# Side-chain changes in a minibinder against ALE-1

How can a small helical protein grip a site made largely of loops, where greasy side chains lie among charges and exposed backbone groups? Covering nonpolar surface generally helps, but polar groups stripped of water need new partners. The target posing this problem is the cell wall targeting domain of the glycylglycine endopeptidase ALE-1.

Target sequence: DYKDDDDKVKLYKTNKYGTLYKSESASFTANTDIITRLTGPFRSMPQSGVLRKGLTIKYDEVMKQDGHVWVGYNTNSGKRVYLPVRTWNESTGELGPLWGTIK

Starting binder, 87 residues: QPLTPKERLSSFKRFVRRVSKAPALSKDEKRKLREAYKVFEKDPELLVALNEYVSKFEEPVTFEIYLEKMVKFVANPDYYLKLLKAQ

The predicted pose of the binder on its target:
């Protein structure tokens, strides 16, 4: 019996624009093409690019906003990218299917 | 597939609705957001143009910078549309 940080559920914090967020480092591999965003986790934000089906990114942040769960990561060029990975119902908390796998 | 201007406007409406309830935004910031939505509702291609303009910046664009650029953009869209054409 022991305690470590992996036994605790990390709580989401809320930033000044209402985004729920927490730190989490893992890899996501897309099972469909997904448009990525600059600036913030809204699908109205400028497109950064597309994560093609089968490709993997390593992220360091998870967010809930704009009806989705998002992951955040930095590109090699230093830009912050936001990738939606599943739907999230703001009223119920219900999550849709993940559009890939997390390892 | 890129979002159509109509689809982008729908997402922007959700952005405005969500962010306008956030306690951290000032009354002035909330008002400017609602004013911008009215402009984009009348001409959704302007939101596409704003995003194209912002996407050309070399430096990362934070939410704070995005809101600042949006406010300036909607105040004089023709100026920024000309900048986009000129590169």
């Amino acid at each position: 019996d022991y305690k470590d940080d992996d036994d605790k559920v990390k709580l989401y914090k809320t930033n000044k624009y209402g985004t729920l967020y927490k730190s989490e480092s893992a890899s996501f591999t897309a099972n469909t093409d997904i448009i990525t965003r600059l600036t913030g986790p809204f699908r109205s934000m400028p497109q950064s690019g597309v994560l093609r089906k089968g490709l993997t990114i390593k992220y360091d942040e998870v967010m809930k906003q704009d009806g989705h769960v998002w992951v955040g990561y930095n590109t090699n060029s230093g830009k912050r990218v936001y990738l939606p990975v599943r739907t999230w119902n703001e009223s119920t908390g219900e999550l849709g299917p993940l559009w890939g796998t997390i390892k | 597939q890129p979002l159509t201007p109509k689809e982008r406007l729908s997402s922007f409406k959700r952005f405005v609705r969500r962010v306008s309830k956030a306690p951290a935004l000032s009354k002035d910031e909330k008002r400017k957001l609602r004013e911008a939505y009215k402009v984009f509702e009348k001409d959704p291609e302007l939101l596409v143009a704003l995003n194209e303009y912002v996407s050309k910046f070399e430096e990362p664009v934070t939410f704070e910078i995005y809101l600042e650029k949006m406010v300036k953009f909607v105040a004089n869209p023709d100026y920024y549309l000309k900048l986009l054409k000129a590169q």

All structures and binding effects here are computed, so experiments might show something different. Each mutant is compared with the parent sequence, meaning the best design so far.

1. What happens when Asn51, in binder helix 3, changes to Phe? The asparagine hydrogen-bonds to the backbone of target Ser44 and rests against target Pro46. Predicted binding is much weaker, and no reliable complex emerges. A bulky ring probably fits poorly here, and it cannot replace the amide's hydrogen bond.

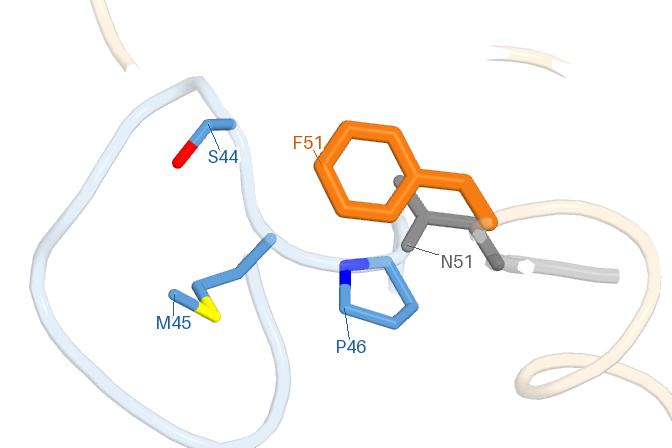
Asn51 to Phe, with the old side chain in gray, the new one in orange and target Ser44, Met45 and Pro46 in blue. Dashes in these pictures mark polar contacts in a single prediction; the text counts only contacts that most of the models share.

2. In binder helix 1, Phe15 lies against target Phe42 and Met45. What does Phe15 to Pro do? The change is computed to be highly unfavorable, leaving the binder without a dependable placement. Proline removes the aromatic surface and probably distorts the helix too.

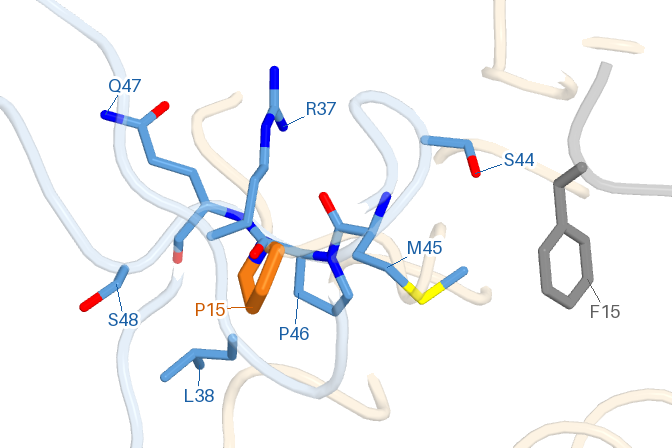
Phe15 to Pro, overlaid on the parent complex near target Ser44, Met45 and Pro46.

3. How does the binder respond to Tyr66 to Val, in helix 4, where the tyrosine touches target Thr39, Met45 and Pro46? Predicted binding is far weaker. The bound arrangement becomes uncertain, plausibly because a short, branched side chain cannot span the same patch.

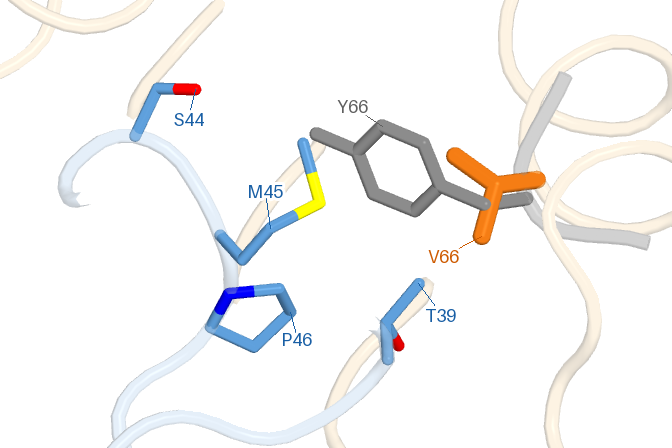
Tyr66 to Val, overlaid on the parent complex beside target Thr39, Met45 and Pro46.

4. Val19 of binder helix 1 touches target Tyr17. What follows from Val19 to Met? Predicted binding is stronger, and this mutant becomes the parent sequence. Methionine keeps the contact, while binder Ala24 now also reaches target Tyr17 and binder Arg18 meets target Phe42. The longer, flexible side chain may settle better against the tyrosine ring.

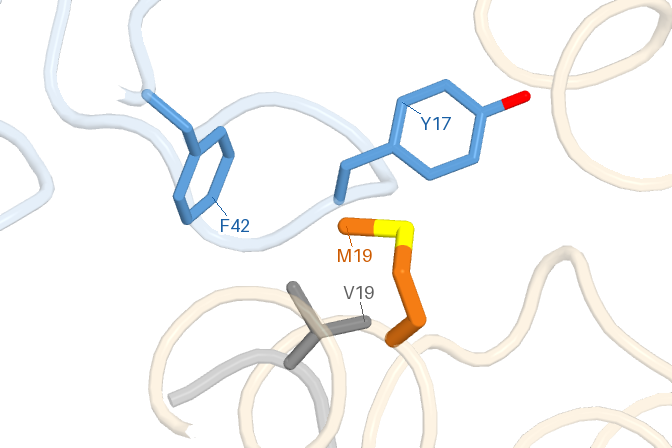
Val19 to Met, with target Tyr17 and Phe42.

5. What if Ser11 to Val is paired with Tyr66 to Phe? Binder Ser11, in helix 1, hydrogen-bonds to target Asp66 and the backbone of target Arg43 and Ser44; binder Tyr66 covers target Thr39, Met45 and Pro46. The pair is computed to be very unfavorable. Phenylalanine keeps the tyrosine's neighbors, while valine touches target Arg43 and Ser44 without hydrogen bonds. Losing those bonds may hurt, but the effects are not separated here.

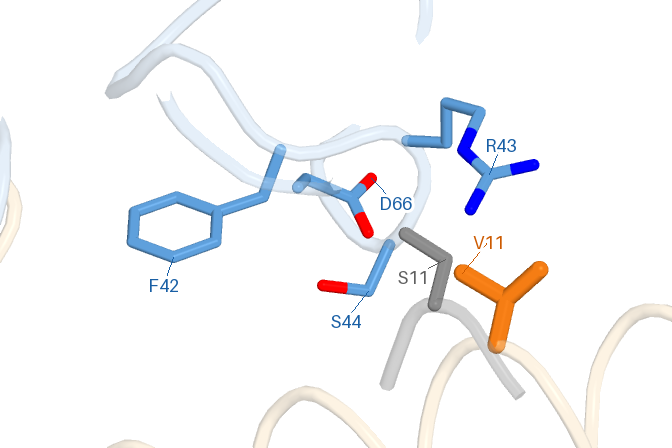
Ser11 to Val, facing target Arg43, Ser44 and Asp66.

6. How does Leu25 to Val fare alongside Tyr66 to Phe? The leucine, in a binder loop, touches target Tyr17, and the tyrosine meets target Thr39, Met45 and Pro46. Predicted binding is much weaker. With no trustworthy model of the complex, contacts cannot show which change is responsible.

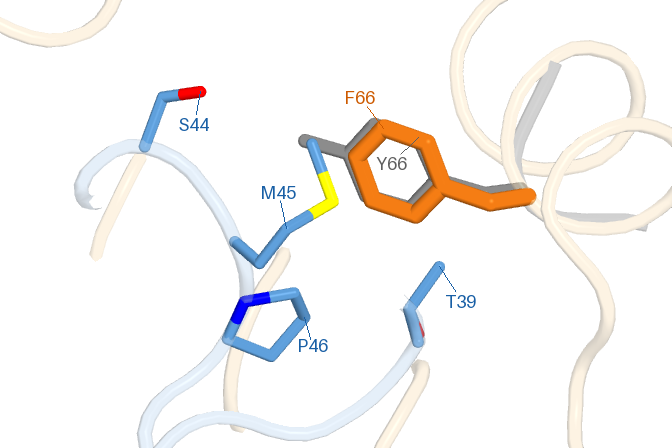
Tyr66 to Phe, near target Thr39, Met45 and Pro46.

7. What comes of combining Arg18 to Ala, Glu58 to Met and Tyr66 to Phe? Binder Arg18, in helix 1, touches target Phe42, hydrogen-bonds to target Gln65 and forms a salt bridge with target Glu90. Binder loop residue Glu58 grazes target Lys79, and the tyrosine occupies its usual patch. Together they are computed to be unfavorable. Alanine keeps only target Phe42, methionine finds no lasting partner, and phenylalanine loses target Thr39. Any of these losses could contribute.

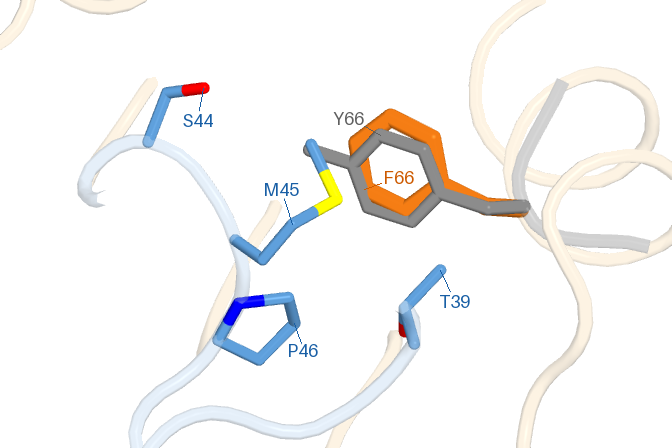
Tyr66 to Phe, with target Thr39, Ser44, Met45 and Pro46.

8. What about Arg18 to Ala with Leu25 to Val and Val61 to Asn? The arginine meets target Phe42, Gln65 and Glu90, the leucine touches target Tyr17, and binder loop residue Val61 hydrogen-bonds through its backbone to target Thr39. Predicted binding is stronger, so all three changes enter the parent sequence. Alanine still touches target Phe42 and valine target Tyr17; asparagine keeps the backbone bond and touches target Leu38. Binder Ser11 and Phe12 gain hydrogen bonds to target Ser44, which may help offset the lost salt bridge, though no single change can be credited.

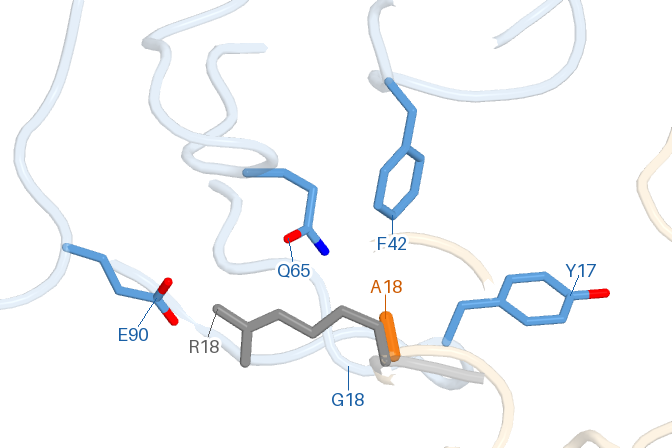
Arg18 to Ala, with target Phe42, Gln65 and Glu90.

9. Binder Phe15 touches target Phe42 and Met45, while binder Phe63, in helix 4, touches target Tyr17. How do Phe15 to Met and Phe63 to Asn act together? The result is weaker predicted binding. Both new residues keep those partners, and the asparagine adds hydrogen bonds to the backbone of target Thr39, but binder Ser11 loses some of its own. The new bonds may not repay the loss of aromatic surface.

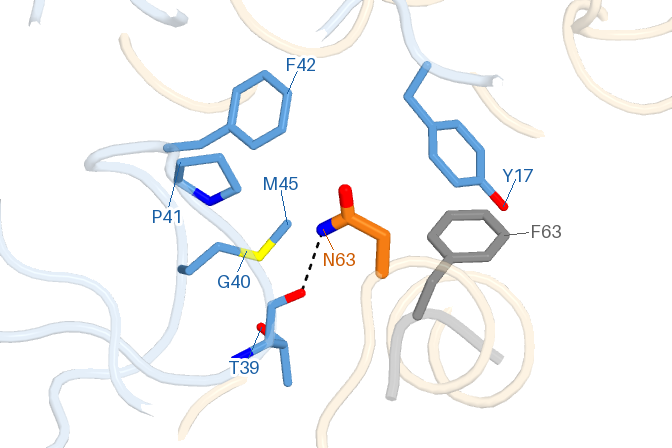
Phe63 to Asn, among target Tyr17, Thr39, Phe42 and Met45.

10. What does Tyr66 to Phe do alone, removing just the hydroxyl from the ring that meets target Thr39, Met45 and Pro46? Predicted binding is far weaker. Phenylalanine touches the same residues, so the contacts do not explain the drop. This change may also have burdened the earlier mutants that carry it.

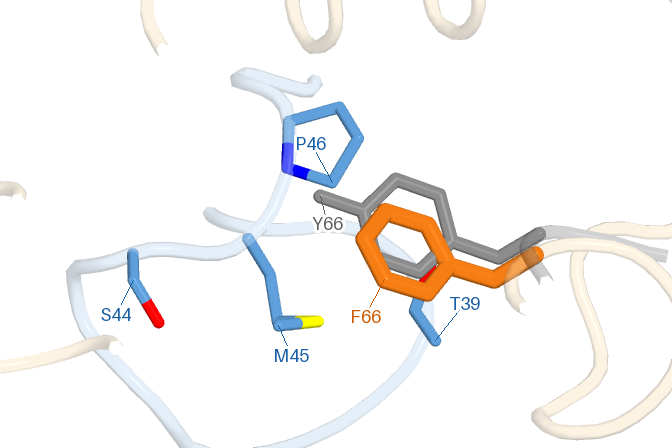
Tyr66 to Phe, beside target Thr39, Met45 and Pro46.

11. How do Glu7 to Met, Ala18 to Ser and Val54 to Ile combine? In binder helix 1, Glu7 brushes target Arg43 and Ala18 touches target Phe42; in helix 3, Val54 touches target Pro46. The set is computed to be strongly unfavorable. Methionine has no stable contact, isoleucine stays on target Pro46, and serine adds hydrogen bonds to target Gln65 and the backbone of target Tyr17. Binder Ser11 and Phe12 lose bonds to target Ser44, perhaps because the larger isoleucine shifts the fit.

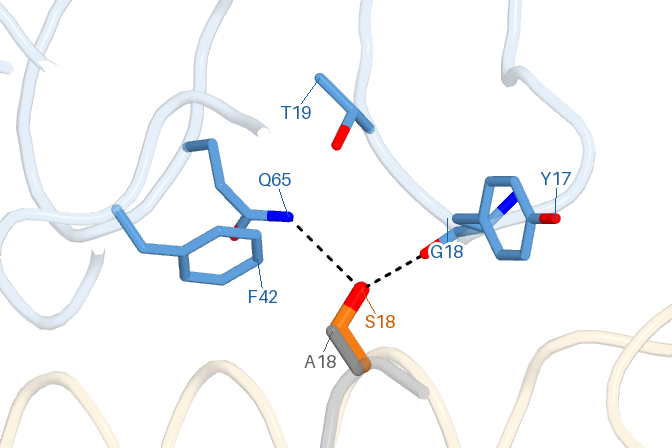
Ala18 to Ser, with target Tyr17, Phe42 and Gln65.

12. Leu3, in the binder's opening loop, leans on target Arg43. What is the effect of Leu3 to Met? Predicted binding is weaker. The contact survives, but binder Ser11 and Phe12 lose hydrogen bonds to the target's Arg43 and Ser44 segment, suggesting that helix 1 sits differently.

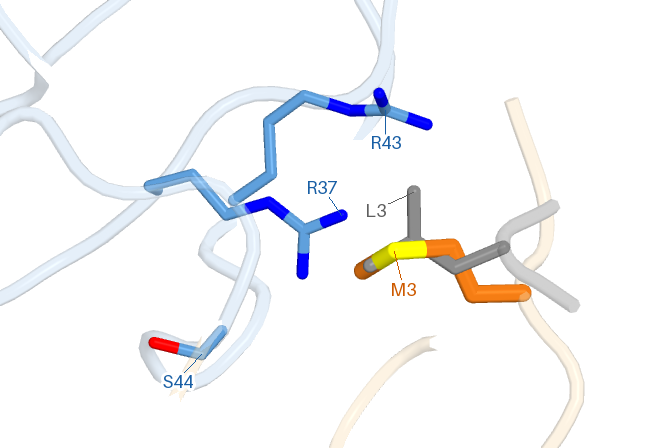
Leu3 to Met, near target Arg37, Arg43 and Ser44.

13. What happens with Arg14 to Asp, in binder helix 1, where the arginine forms a salt bridge with target Asp66? The charge reversal is computed to be unfavorable. Aspartate pairs with target Arg43 but lies near the negative target Asp66, and binder Ser11 loses its bonds to the target backbone. Repulsion and lost bonds probably outweigh the new pairing.

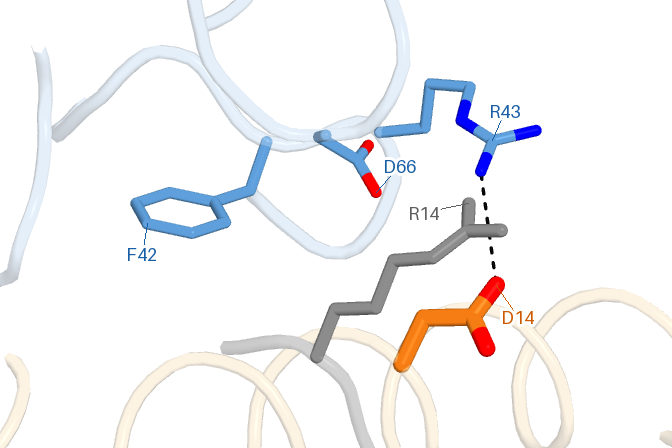
Arg14 to Asp, with target Phe42, Arg43 and Asp66.

14. How does Tyr66 to Met perform, replacing the binder ring on target Thr39, Met45 and Pro46 with a flexible chain? Predicted binding is weaker. Methionine retains target Thr39 and Pro46 but misses target Met45. Its flexibility may explain why it costs less than phenylalanine or valine; a ring alone is evidently not what this position needs.

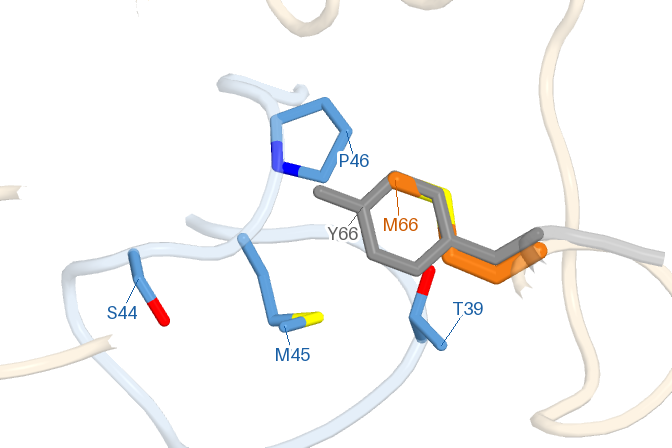
Tyr66 to Met, beside target Thr39, Met45 and Pro46.

15. What results from Phe15 to Ile, Asn61 to Gly and Glu64 to Ala? The phenylalanine meets target Phe42 and Met45, the asparagine meets target Leu38 and Thr39, and the glutamate, in binder helix 4, hydrogen-bonds to target Tyr17. Much weaker binding is predicted. Isoleucine reaches only target Phe42, while glycine and alanine merely skim target Thr39 and Tyr17, respectively. The losses probably accumulate.

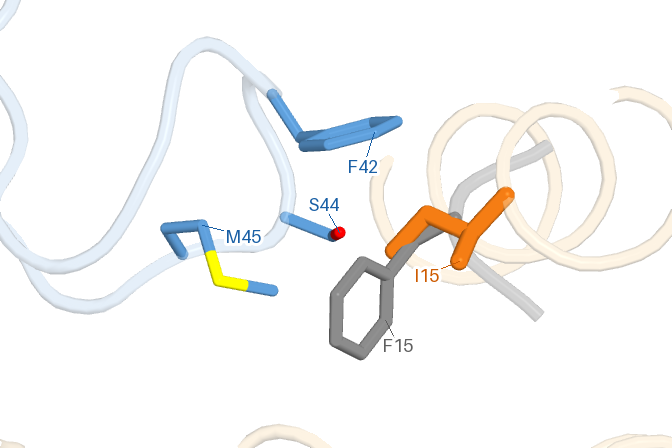
Phe15 to Ile, with target Phe42, Ser44 and Met45.

16. What if Phe15 to Ile comes with Ala22 to Arg and Ser55 to Val? Binder Phe15 spans target Phe42 and Met45, binder loop residue Ala22 touches target Tyr17, and Ser55 in binder helix 3 hydrogen-bonds to the backbone of target Gln47. This mutant is computed to be very unfavorable. Arginine adds bonds to the backbone of target Asn15 and Lys16, valine trades the serine's bond for contact with target Pro46, and isoleucine again misses target Met45. That recurring gap is a plausible contributor.

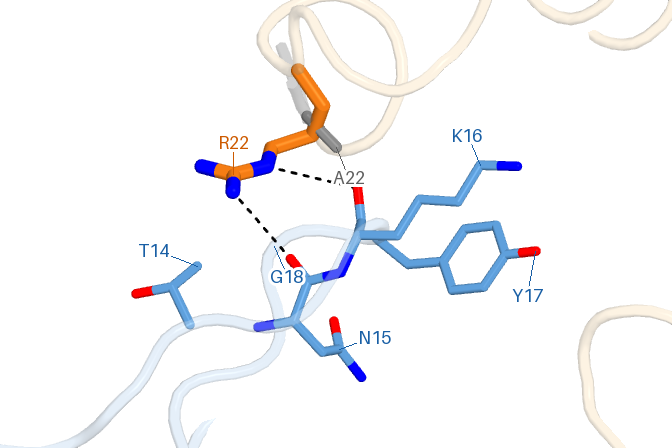
Ala22 to Arg, with the parent binder overlaid on the mutant complex near target Asn15, Lys16, Tyr17 and Gly18.

17. How does Phe15 to Leu behave by itself, where the binder ring lies on target Phe42 and Met45? Predicted binding is far weaker. Leucine keeps only target Phe42, and hydrogen bonds to target Ser44 and Tyr17 disappear elsewhere. The position seems to need reach as well as hydrophobicity, consistent with the milder loss in the mutant carrying methionine here.

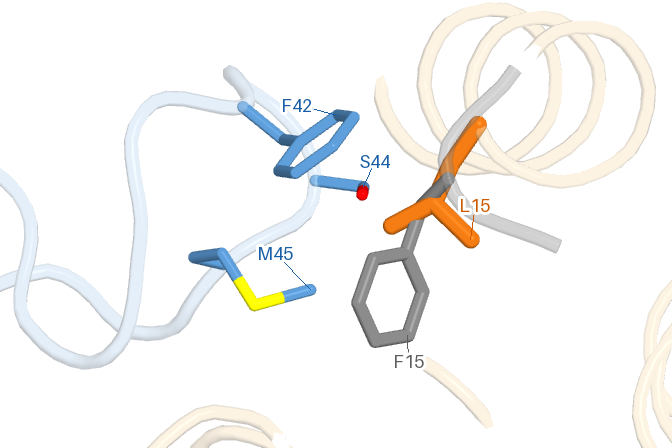
Phe15 to Leu, with target Phe42, Ser44 and Met45.

18. Binder Ala18 touches target Phe42, and binder Asn61 meets target Leu38 and Thr39. What do Ala18 to Ser and Asn61 to Val do together? They are computed to be favorable, and both are kept. Serine adds a hydrogen bond to the backbone of target Tyr17, valine preserves the asparagine's contacts, and binder Phe57 regains a backbone bond to target Lys79. Either change may be responsible, and the earlier loss with this serine may have come from its companions.

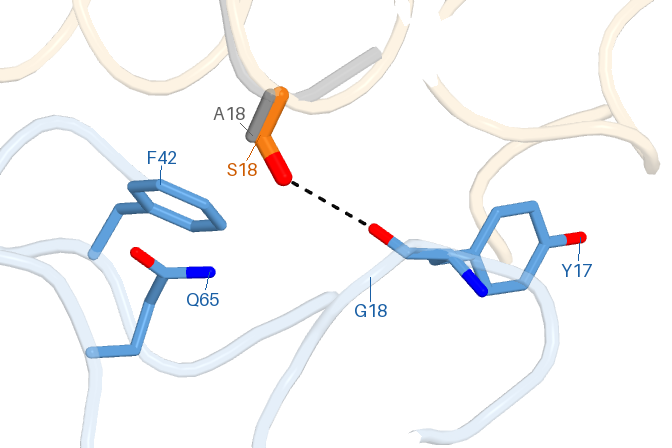
Ala18 to Ser, near target Tyr17, Gly18, Phe42 and Gln65.

Mutant 18 is the best design overall, with much stronger predicted binding than the start. Its net changes are Arg18 to Ser, Val19 to Met and Leu25 to Val, since position 61 has returned to valine.

Final sequence: QPLTPKERLSSFKRFVRSMSKAPAVSKDEKRKLREAYKVFEKDPELLVALNEYVSKFEEPVTFEIYLEKMVKFVANPDYYLKLLKAQ

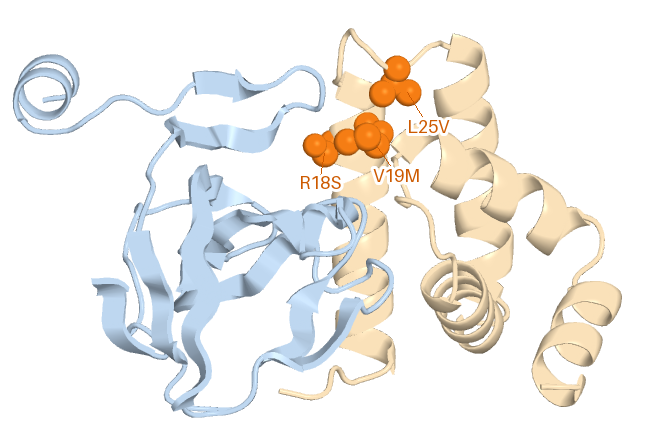
The final complex, with the target in pale blue, the binder in pale orange and side chains that differ from the start as orange spheres.

The predictions favor a binder that covers the target's nonpolar loop residues with closely matched side chains: phenylalanine at binder position 15 across target Phe42 and Met45, and tyrosine at binder position 66 over target Thr39, Met45 and Pro46. Around target Tyr17, they prefer methionine to valine at binder position 19, with binder Ala22, Val25, Phe63 and Glu64 completing the surroundings. Beside target Arg43, they prefer leucine to methionine at binder position 3.

The favored designs also meet exposed target backbone with compact polar side chains, namely binder Ser11 and Asn51 at target Ser44 and, in the best design, binder Ser18 at target Tyr17. Binder Arg14 supplies a positive partner for target Asp66, whereas the salt bridge to target Glu90 appears dispensable. On the binder, the predictions argue against proline or branched aliphatic residues at position 15, a bulky ring at 51, a negative charge at 14 and every tested replacement of Tyr66, even phenylalanine.